Minibinder design against an actinomycete acyl carrier protein

Target, acyl carrier protein from Actinomycetes: MSRNEGNGDFDVNEEELRRSIASGDLEERKRLLQETIRTHAAALLSLSSIDEDSNFLELGLNSLSAIELTKNLMKITDMEIPLVTIVDHPTPAQLASHLAEEYDRASEGVTQ

Starting binder: SPFSEEEEEELRKLILDVYIRYRRRPGGASGMSRRRFRRIVRRLRRRIRDSPSLSELLEEVEARV

Co-folded model of the target and the binder:
């Protein structure tokens, strides 16, 4: 898509991510969430990268950063995410799997 | 809630920080014991009992210990 520079004021990357998460299957949803969590957690920790099994609490993620990460994840998933969730699933792989499965469960409940 | 929005945010961070410290598995040097954790939680519960949102967070934390 050659229109990214032309979109102006709108945050196209975030909206594209929301749509991709919403339209993907479980495995694609896990992949997208894992990549997003890895990137955001690394930035919050001031690291260039972390891997999917890195425990970001042991790497020094504090309560402020955990709240920030949670807010970002709620924004792209449209889910309510309890603040304890980050602490309970402290690696990108664990957190992504948990959120993707919760997303699937919530989507099934809405389809009526 | 008897707390300002700023006070609610600071107490939310405090509750989560206590839980992070309890769950963090460092090299063992400064870990928080379960007894100390429960003592801190008891004091927090009394302080925040009139805030539904903070009480809900603290209950979620307590259920995991």
């Amino acid at each position: 898509m050659s229109r990214n520079e032309g979109n102006g004021d709108f945050d196209v990357n975030e909206e594209e991510l929301r749509r991709s998460i919403a339209s993907g299957d479980l495995e694609e949803r896990k992949r997208l969430l894992q990549e997003t969590i890895r990137t955001h957690a690394a930035a919050l920790l001031s690291l260039s990268s972390i891997d999917e099994d890195s425990n970001f609490l042991e790497l020094g993620l504090n309560s402020l950063s955990a709240i920030e990460l949670t807010k970002n994840l709620m924004k792209i998933t449209d889910m309510e995410i309890p603040l304890v969730t980050i602490v309970d699933h402290p690696t990108p792989a664990q957190l992504a799997s948990h959120l993707a499965e919760e997303y699937d469960r919530a989507s099934e409940g809405v389809t009526q | 809630s008897p707390f300002s929005e700023e006070e609610e945010e600071e107490l939310r961070k405090l509750i989560l920080d206590v839980y992070i410290r309890y769950r963090r598995r460092p090299g063992g040097a400064s870990g928080m014991s379960r007894r100390r954790f429960r003592r801190i939680v008891r004091r927090l519960r009394r302080r925040i009992r009139d805030s539904p949102s903070l009480s809900e967070l603290l209950e979620e934390v307590e259920a995991r210990v």

All structures here were computed, and each outcome is a prediction drawn from them rather than a measurement.

1. L16→Q was predicted to be severely damaging compared with the starting binder. L16, in the binder's first helix, had rested against target S63, I67 and L83, and the mutant could not be placed on the target with confidence. A polar amide was probably a poor match for this largely hydrophobic patch.

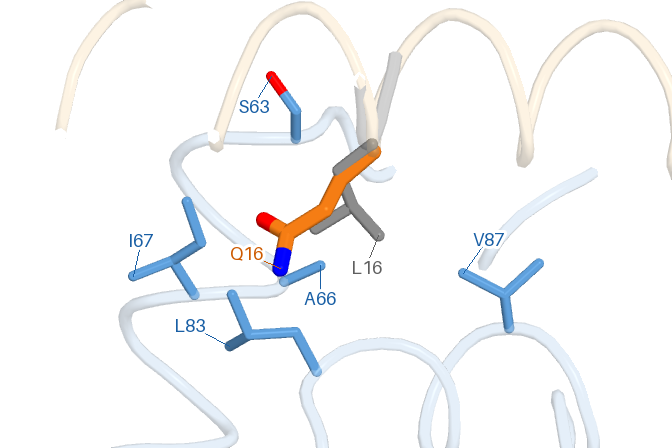
L16→Q overlaid on the earlier pose near target S63, I67 and L83, with the old side chain gray, the new one orange and target residues blue. The close-ups each come from a single predicted structure, whose polar contacts are dashed; the text goes by what most predictions agree on, which may be fewer bonds.

2. Together, L16→I and R23→Q were predicted to be severely damaging. No reliable pose remained. Isoleucine kept position 16 hydrophobic but branched closer to the backbone, while glutamine lacked the charge with which R23, lying against target V87, had formed a salt bridge to target D88. Either replacement could have been responsible.

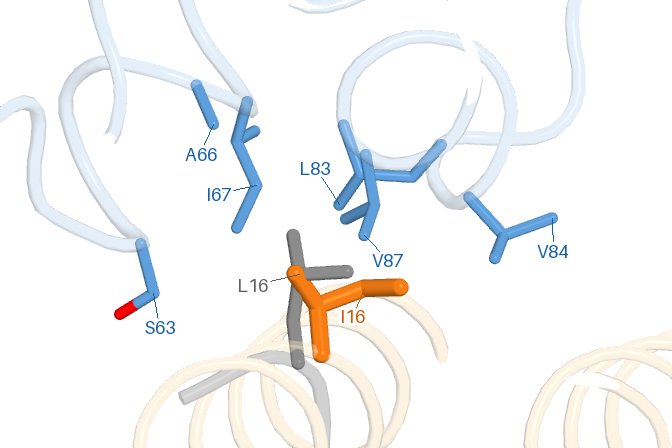
L16→I near target S63, I67, L83 and V87.

3. R12→Y, in the first helix, was predicted to be damaging. The tyrosine leaned on target L83 just as the arginine had, so the contacts did not explain the setback.

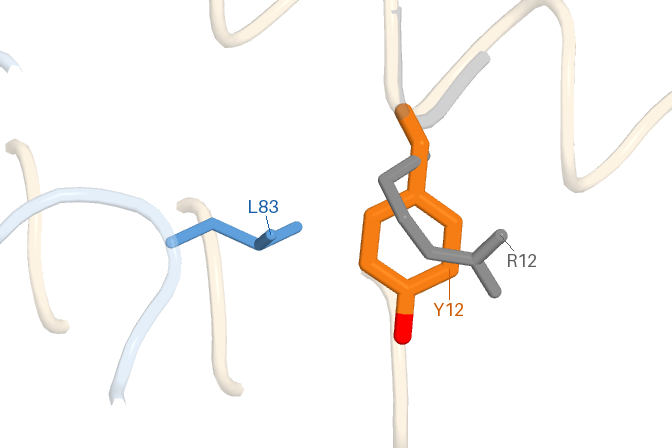
R12→Y beside target L83.

4. The combination of D17→E, R21→Q, R25→K and E60→A was predicted to be advantageous, and became the best design so far. D17 had only grazed target S63, whereas the longer E17 packed against it and hydrogen-bonded to its side chain and backbone. In the binder's loop, K25 settled against target E58, which R25 had merely brushed. A60 kept the third helix's contact with target V84, position 21 remained off the interface, and binder K13 gained contact with target L64. The extra reach of E17 was a plausible contributor, but no replacement was tested alone.

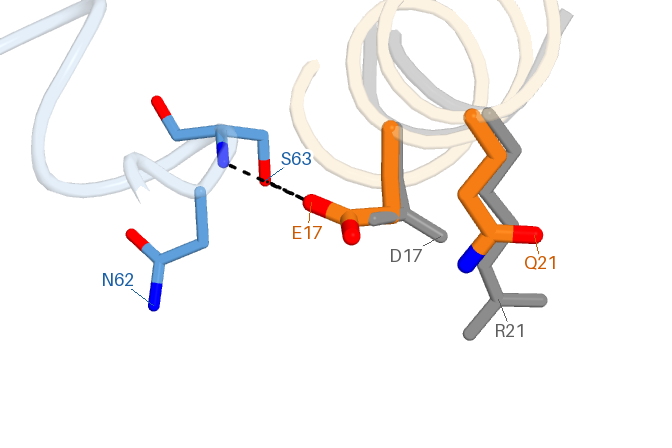
D17→E and R21→Q, with target N62 and S63.

5. K13→A was predicted to be advantageous and was carried forward. Alanine gave up the lysine's contact with target L64 but preserved the backbone hydrogen bond to target S63, while binder R24 picked up packing against target E58. A small, helix-favoring residue may have fitted better than a long, charged one beside this hydrophobic part of the target.

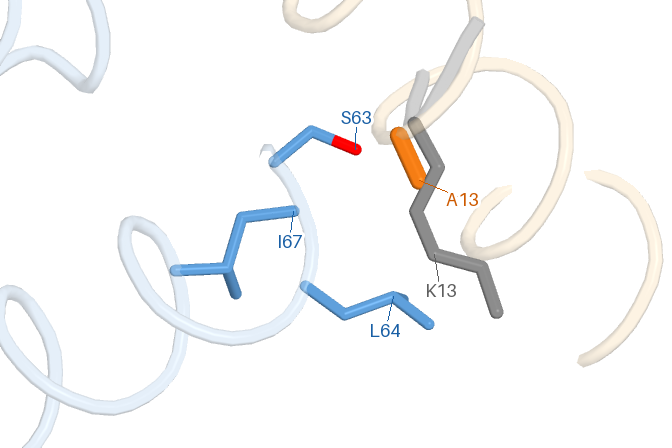
K13→A near target S63, L64 and I67.

6. Pairing R23→Q with R64→F was predicted to be severely damaging. In the best design so far, both arginines formed salt bridges with target D88. R23 also lay against target V87 and hydrogen-bonded to its backbone, and R64, in the third helix, covered target V84. The mutant had no dependable pose, possibly because neither new side chain could offset the charge of D88.

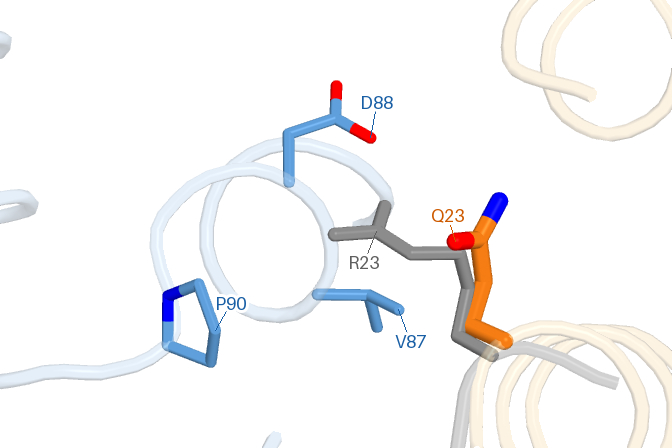
R23→Q overlaid on the earlier pose, with target V87, D88 and P90.

7. The mutant carrying E17→K and R24→N was predicted to be severely damaging as well. Its position on the target was uncertain. Lysine could not accept hydrogen bonds from target S63 as E17 could. Asparagine was probably too short to stand in for R24, which had hydrogen-bonded to the backbone of target L57 and L61 and rested on target E58. The effects could not be separated.

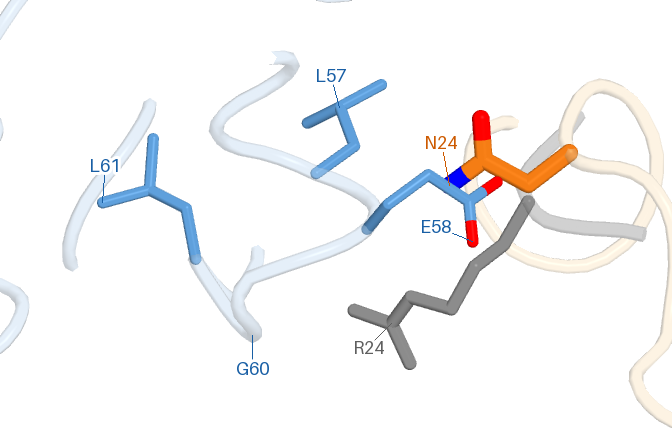
R24→N overlaid on the earlier pose, with target L57, E58, G60 and L61.

8. S30→G, I48→V, R49→A and D50→G were predicted to be tolerated as a group, and the best design so far stayed unchanged. These positions, in the binder's loops and second helix, had no lasting contact with the target before or after. Binder R24 lost its packing against target E58 at no evident cost.

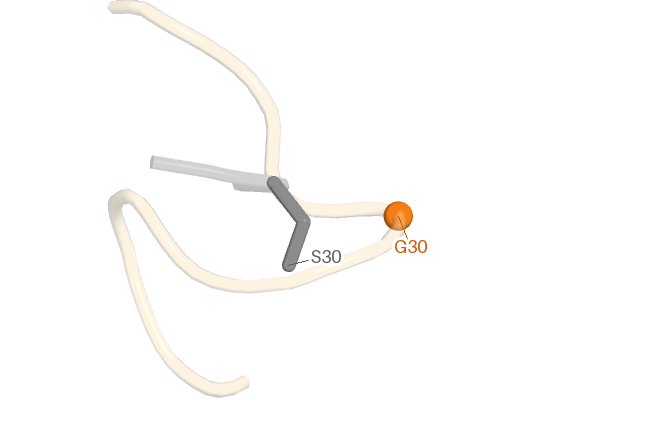
S30→G, with the old binder overlaid on the new pose and no target residue close enough to draw.

9. V41→A with D50→G was predicted to be advantageous, and both were kept. Neither position engaged the target in either design, so the contacts offered no explanation. Alanine might have suited the second helix and glycine the following loop, although D50→G had brought no gain as part of mutant 8.

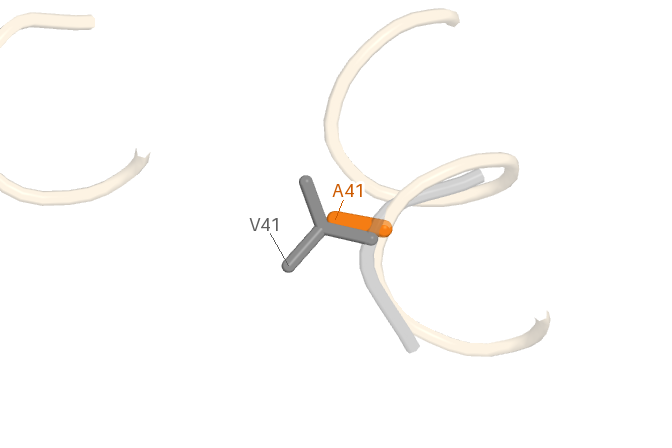
V41→A, with no target residue close enough to draw.

10. G28→S and I40→K were predicted to be tolerated, with no real gain, and were not retained. Neither the loop position nor the second-helix position held a steady contact with the target in either form, which probably left room for more polar side chains.

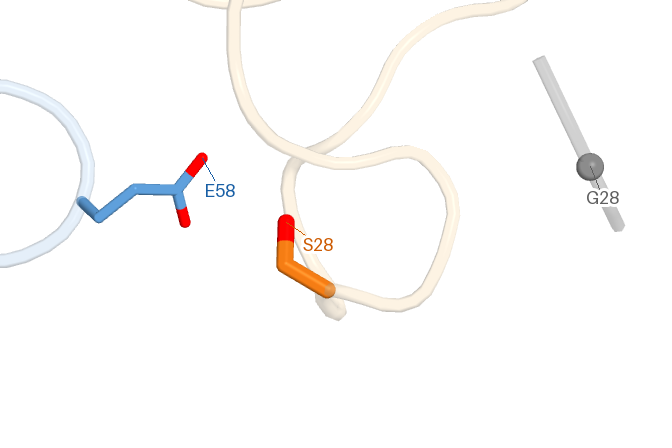
G28→S and target E58, with the old binder overlaid on the new pose.

11. Combining R24→L with R64→Q was predicted to be severely damaging. No trustworthy pose was found. Leucine's side chain could not supply the hydrogen bonds that R24 had made to the backbone of target L57 and L61, and neutral glutamine could not reproduce the salt bridge from R64 to target D88. Either loss, or both, might have unseated the binder.

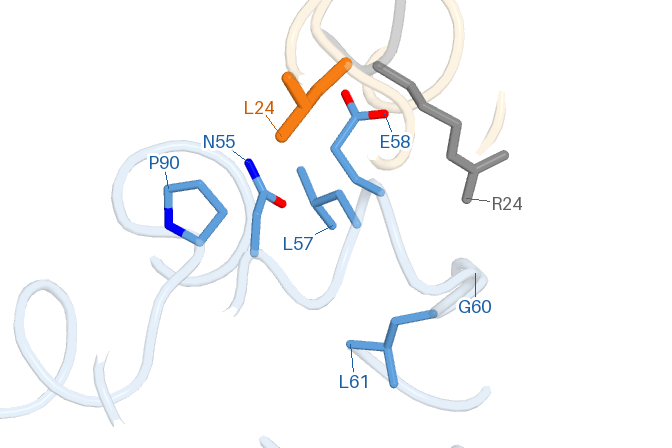
R24→L overlaid on the earlier pose, with target L57, E58, L61 and P90.

12. R35→E plus S53→E was predicted to be tolerated, leaving the best design so far in place. These sites in the second and third helices stayed clear of the target, which probably explained why a sizeable shift toward negative charge mattered so little.

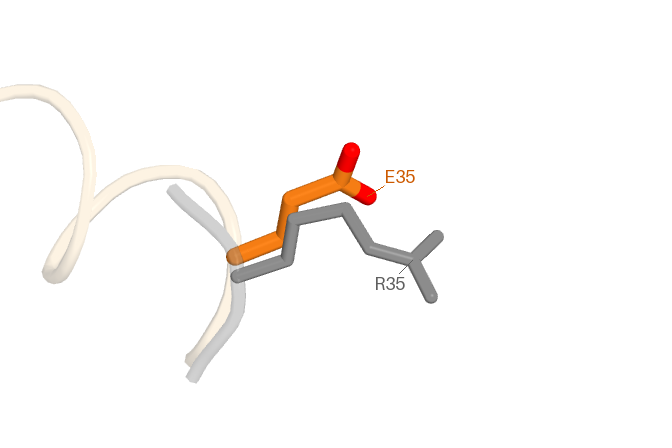
R35→E, with no target residue near enough to show.

13. On its own, S53→E was also predicted to be tolerated and was not adopted. Like the serine, the glutamate made no persistent target contact. This suggested that the replacements in mutant 12 were each close to neutral and had not simply cancelled out.

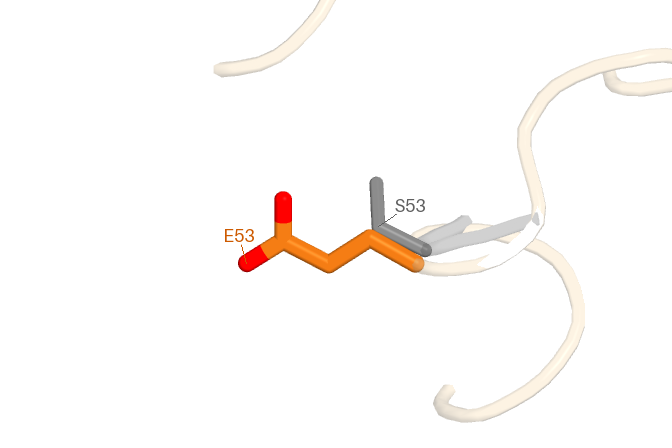
S53→E, with no target residue near enough to show.

14. R64→I alone was predicted to be severely damaging. R64 had combined packing on target V84 with a salt bridge to target D88, and the mutant lacked a credible pose. Isoleucine offered a hydrophobic surface but neither the reach nor the charge of arginine. Losing R64 could therefore have been enough to account for mutants 6 and 11, leaving the effects of their other replacements open.

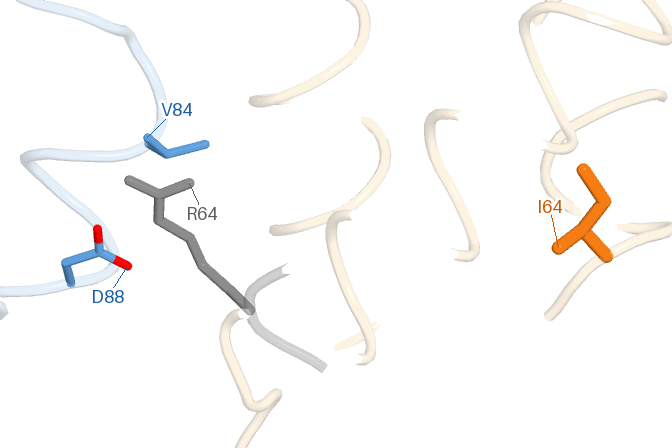
R64→I overlaid on the earlier pose, with target V84 and D88.

15. E8→F and G28→S were predicted to be tolerated but were not carried forward. Although position 8 belonged to the first helix, neither glutamate nor phenylalanine engaged the target there, and loop position 28 again stayed free. The added aromatic ring apparently had no target surface to cover.

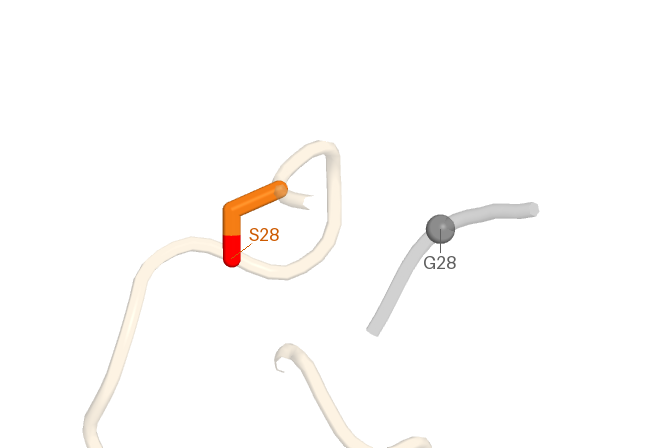
G28→S, with the old binder overlaid on the new pose and no target residue in range.

16. Taken together, I15→A, G31→S, S33→P and V61→F were predicted to be severely damaging. F61, in the third helix, pressed against target V84, which V61 had hardly reached, and binder K25 gained contact with target E58. However, binder L16 lost its packing on target L83 and V87, and binder Y19 came away from target V84. The bulky ring may have displaced the first helix. Positions 15, 31 and 33 made no steady target contact, but their replacements could also have altered the binder's fold.

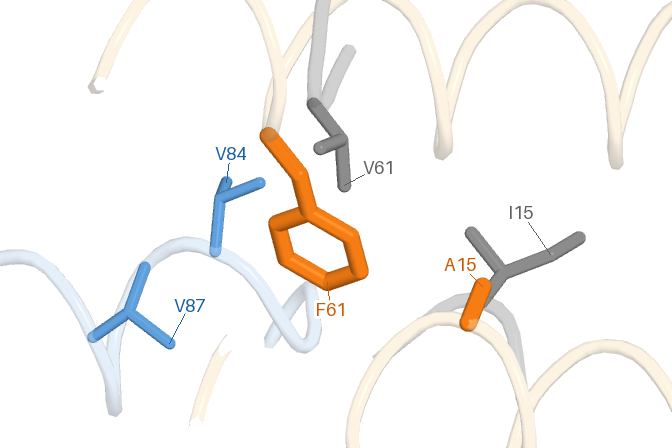
V61→F and I15→A, with target V84 and V87.

17. E9→A was predicted to be tolerated, and the best design so far kept its glutamate. The replacement removed a salt bridge between the first helix and target K71 and put no contact in its place. That charge pair evidently added little, perhaps because exposed charges are already well satisfied by water.

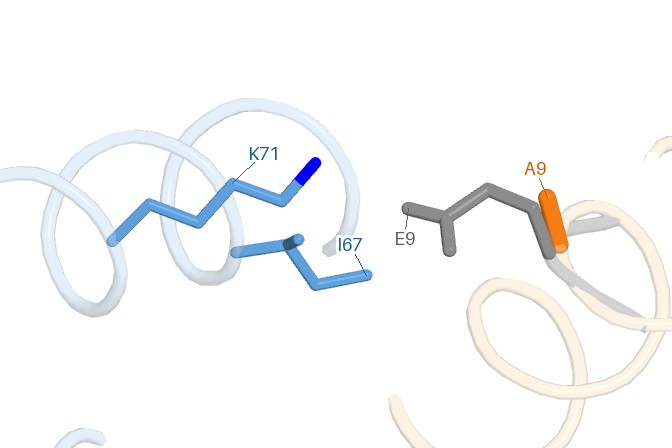
E9→A near target I67 and K71.

18. The set of E9→K, Y19→R, R24→K and R64→K was predicted to be severely damaging. The mutant could not be positioned reliably. A positive charge replaced the partner of target K71, and arginine replaced the Y19 ring, which had lain across target V84 and V87 while hydrogen-bonding to target D88. The lysines at 24 and 64 kept the charge but lacked arginine's broad hydrogen-bonding group, previously directed at the target's L57 and L61 backbone and at D88, respectively. No single replacement could be blamed.

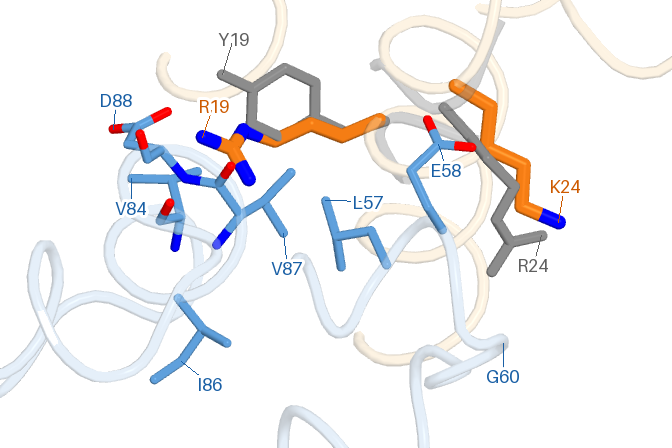
R24→K and Y19→R overlaid on the earlier pose, with target L57, E58, V84, V87 and D88.

19. E17→R was predicted to be damaging. The arginine only skimmed target S63, losing the glutamate's hydrogen bonds, and binder I20 no longer rested on target N62. The site appeared to favor a hydrogen-bond acceptor with enough reach, which would also fit the faint contact made by the shorter D17 and the result with K17 in mutant 7.

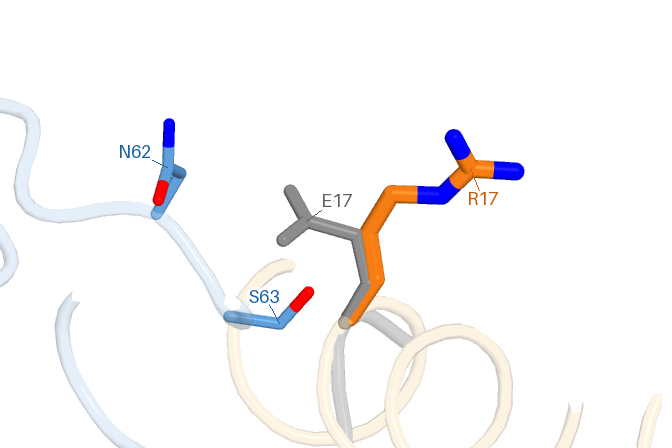
E17→R near target N62 and S63.

The best design overall was mutant 9, which carried K13→A, D17→E, R21→Q, R25→K, V41→A, D50→G and E60→A. It was predicted to be far better than the starting binder, and its interface was modelled with confidence.

Final binder: SPFSEEEEEELRALILEVYIQYRRKPGGASGMSRRRFRRIARRLRRRIRGSPSLSELLEAVEARV

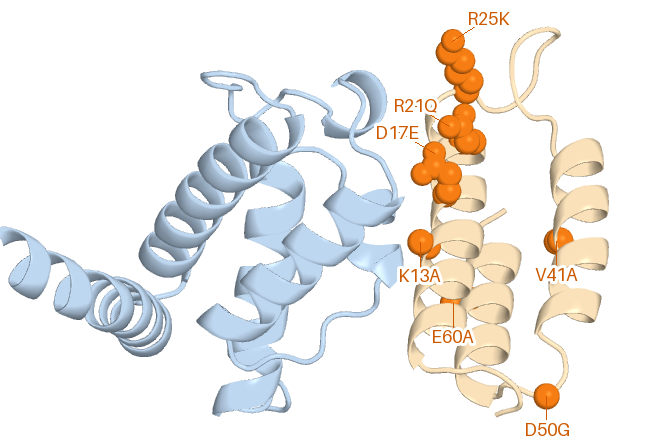
The final complex, with the target pale blue, the binder pale orange and side chains that differ from the start shown as orange spheres.

Against this target, the predictions favored a first helix that laid hydrophobic side chains over target I67, L83, V84 and V87. Binder L16 was central, accompanied by Y19 and I20, with R12 and the binder's own L57 also resting on target L83. At target S63, the preferred arrangement was a glutamate at binder position 17 to accept hydrogen bonds and a small alanine at 13. Arginines completed the modelled interface, with R23 and R64 pairing with target D88 and R24 reaching the backbone of target L57 and L61. The evidence was most direct for R64, since R23 and R24 were only replaced alongside other residues.

The predictions argued against a polar residue at binder position 16, tyrosine at 12, a positive charge at 17 and giving up the arginine at 64, and more tentatively against extra bulk at 61. The salt bridge from binder E9 to target K71 appeared dispensable. Most replacements away from the interface were tolerated, and the gain from V41→A with D50→G suggested that such positions could still matter.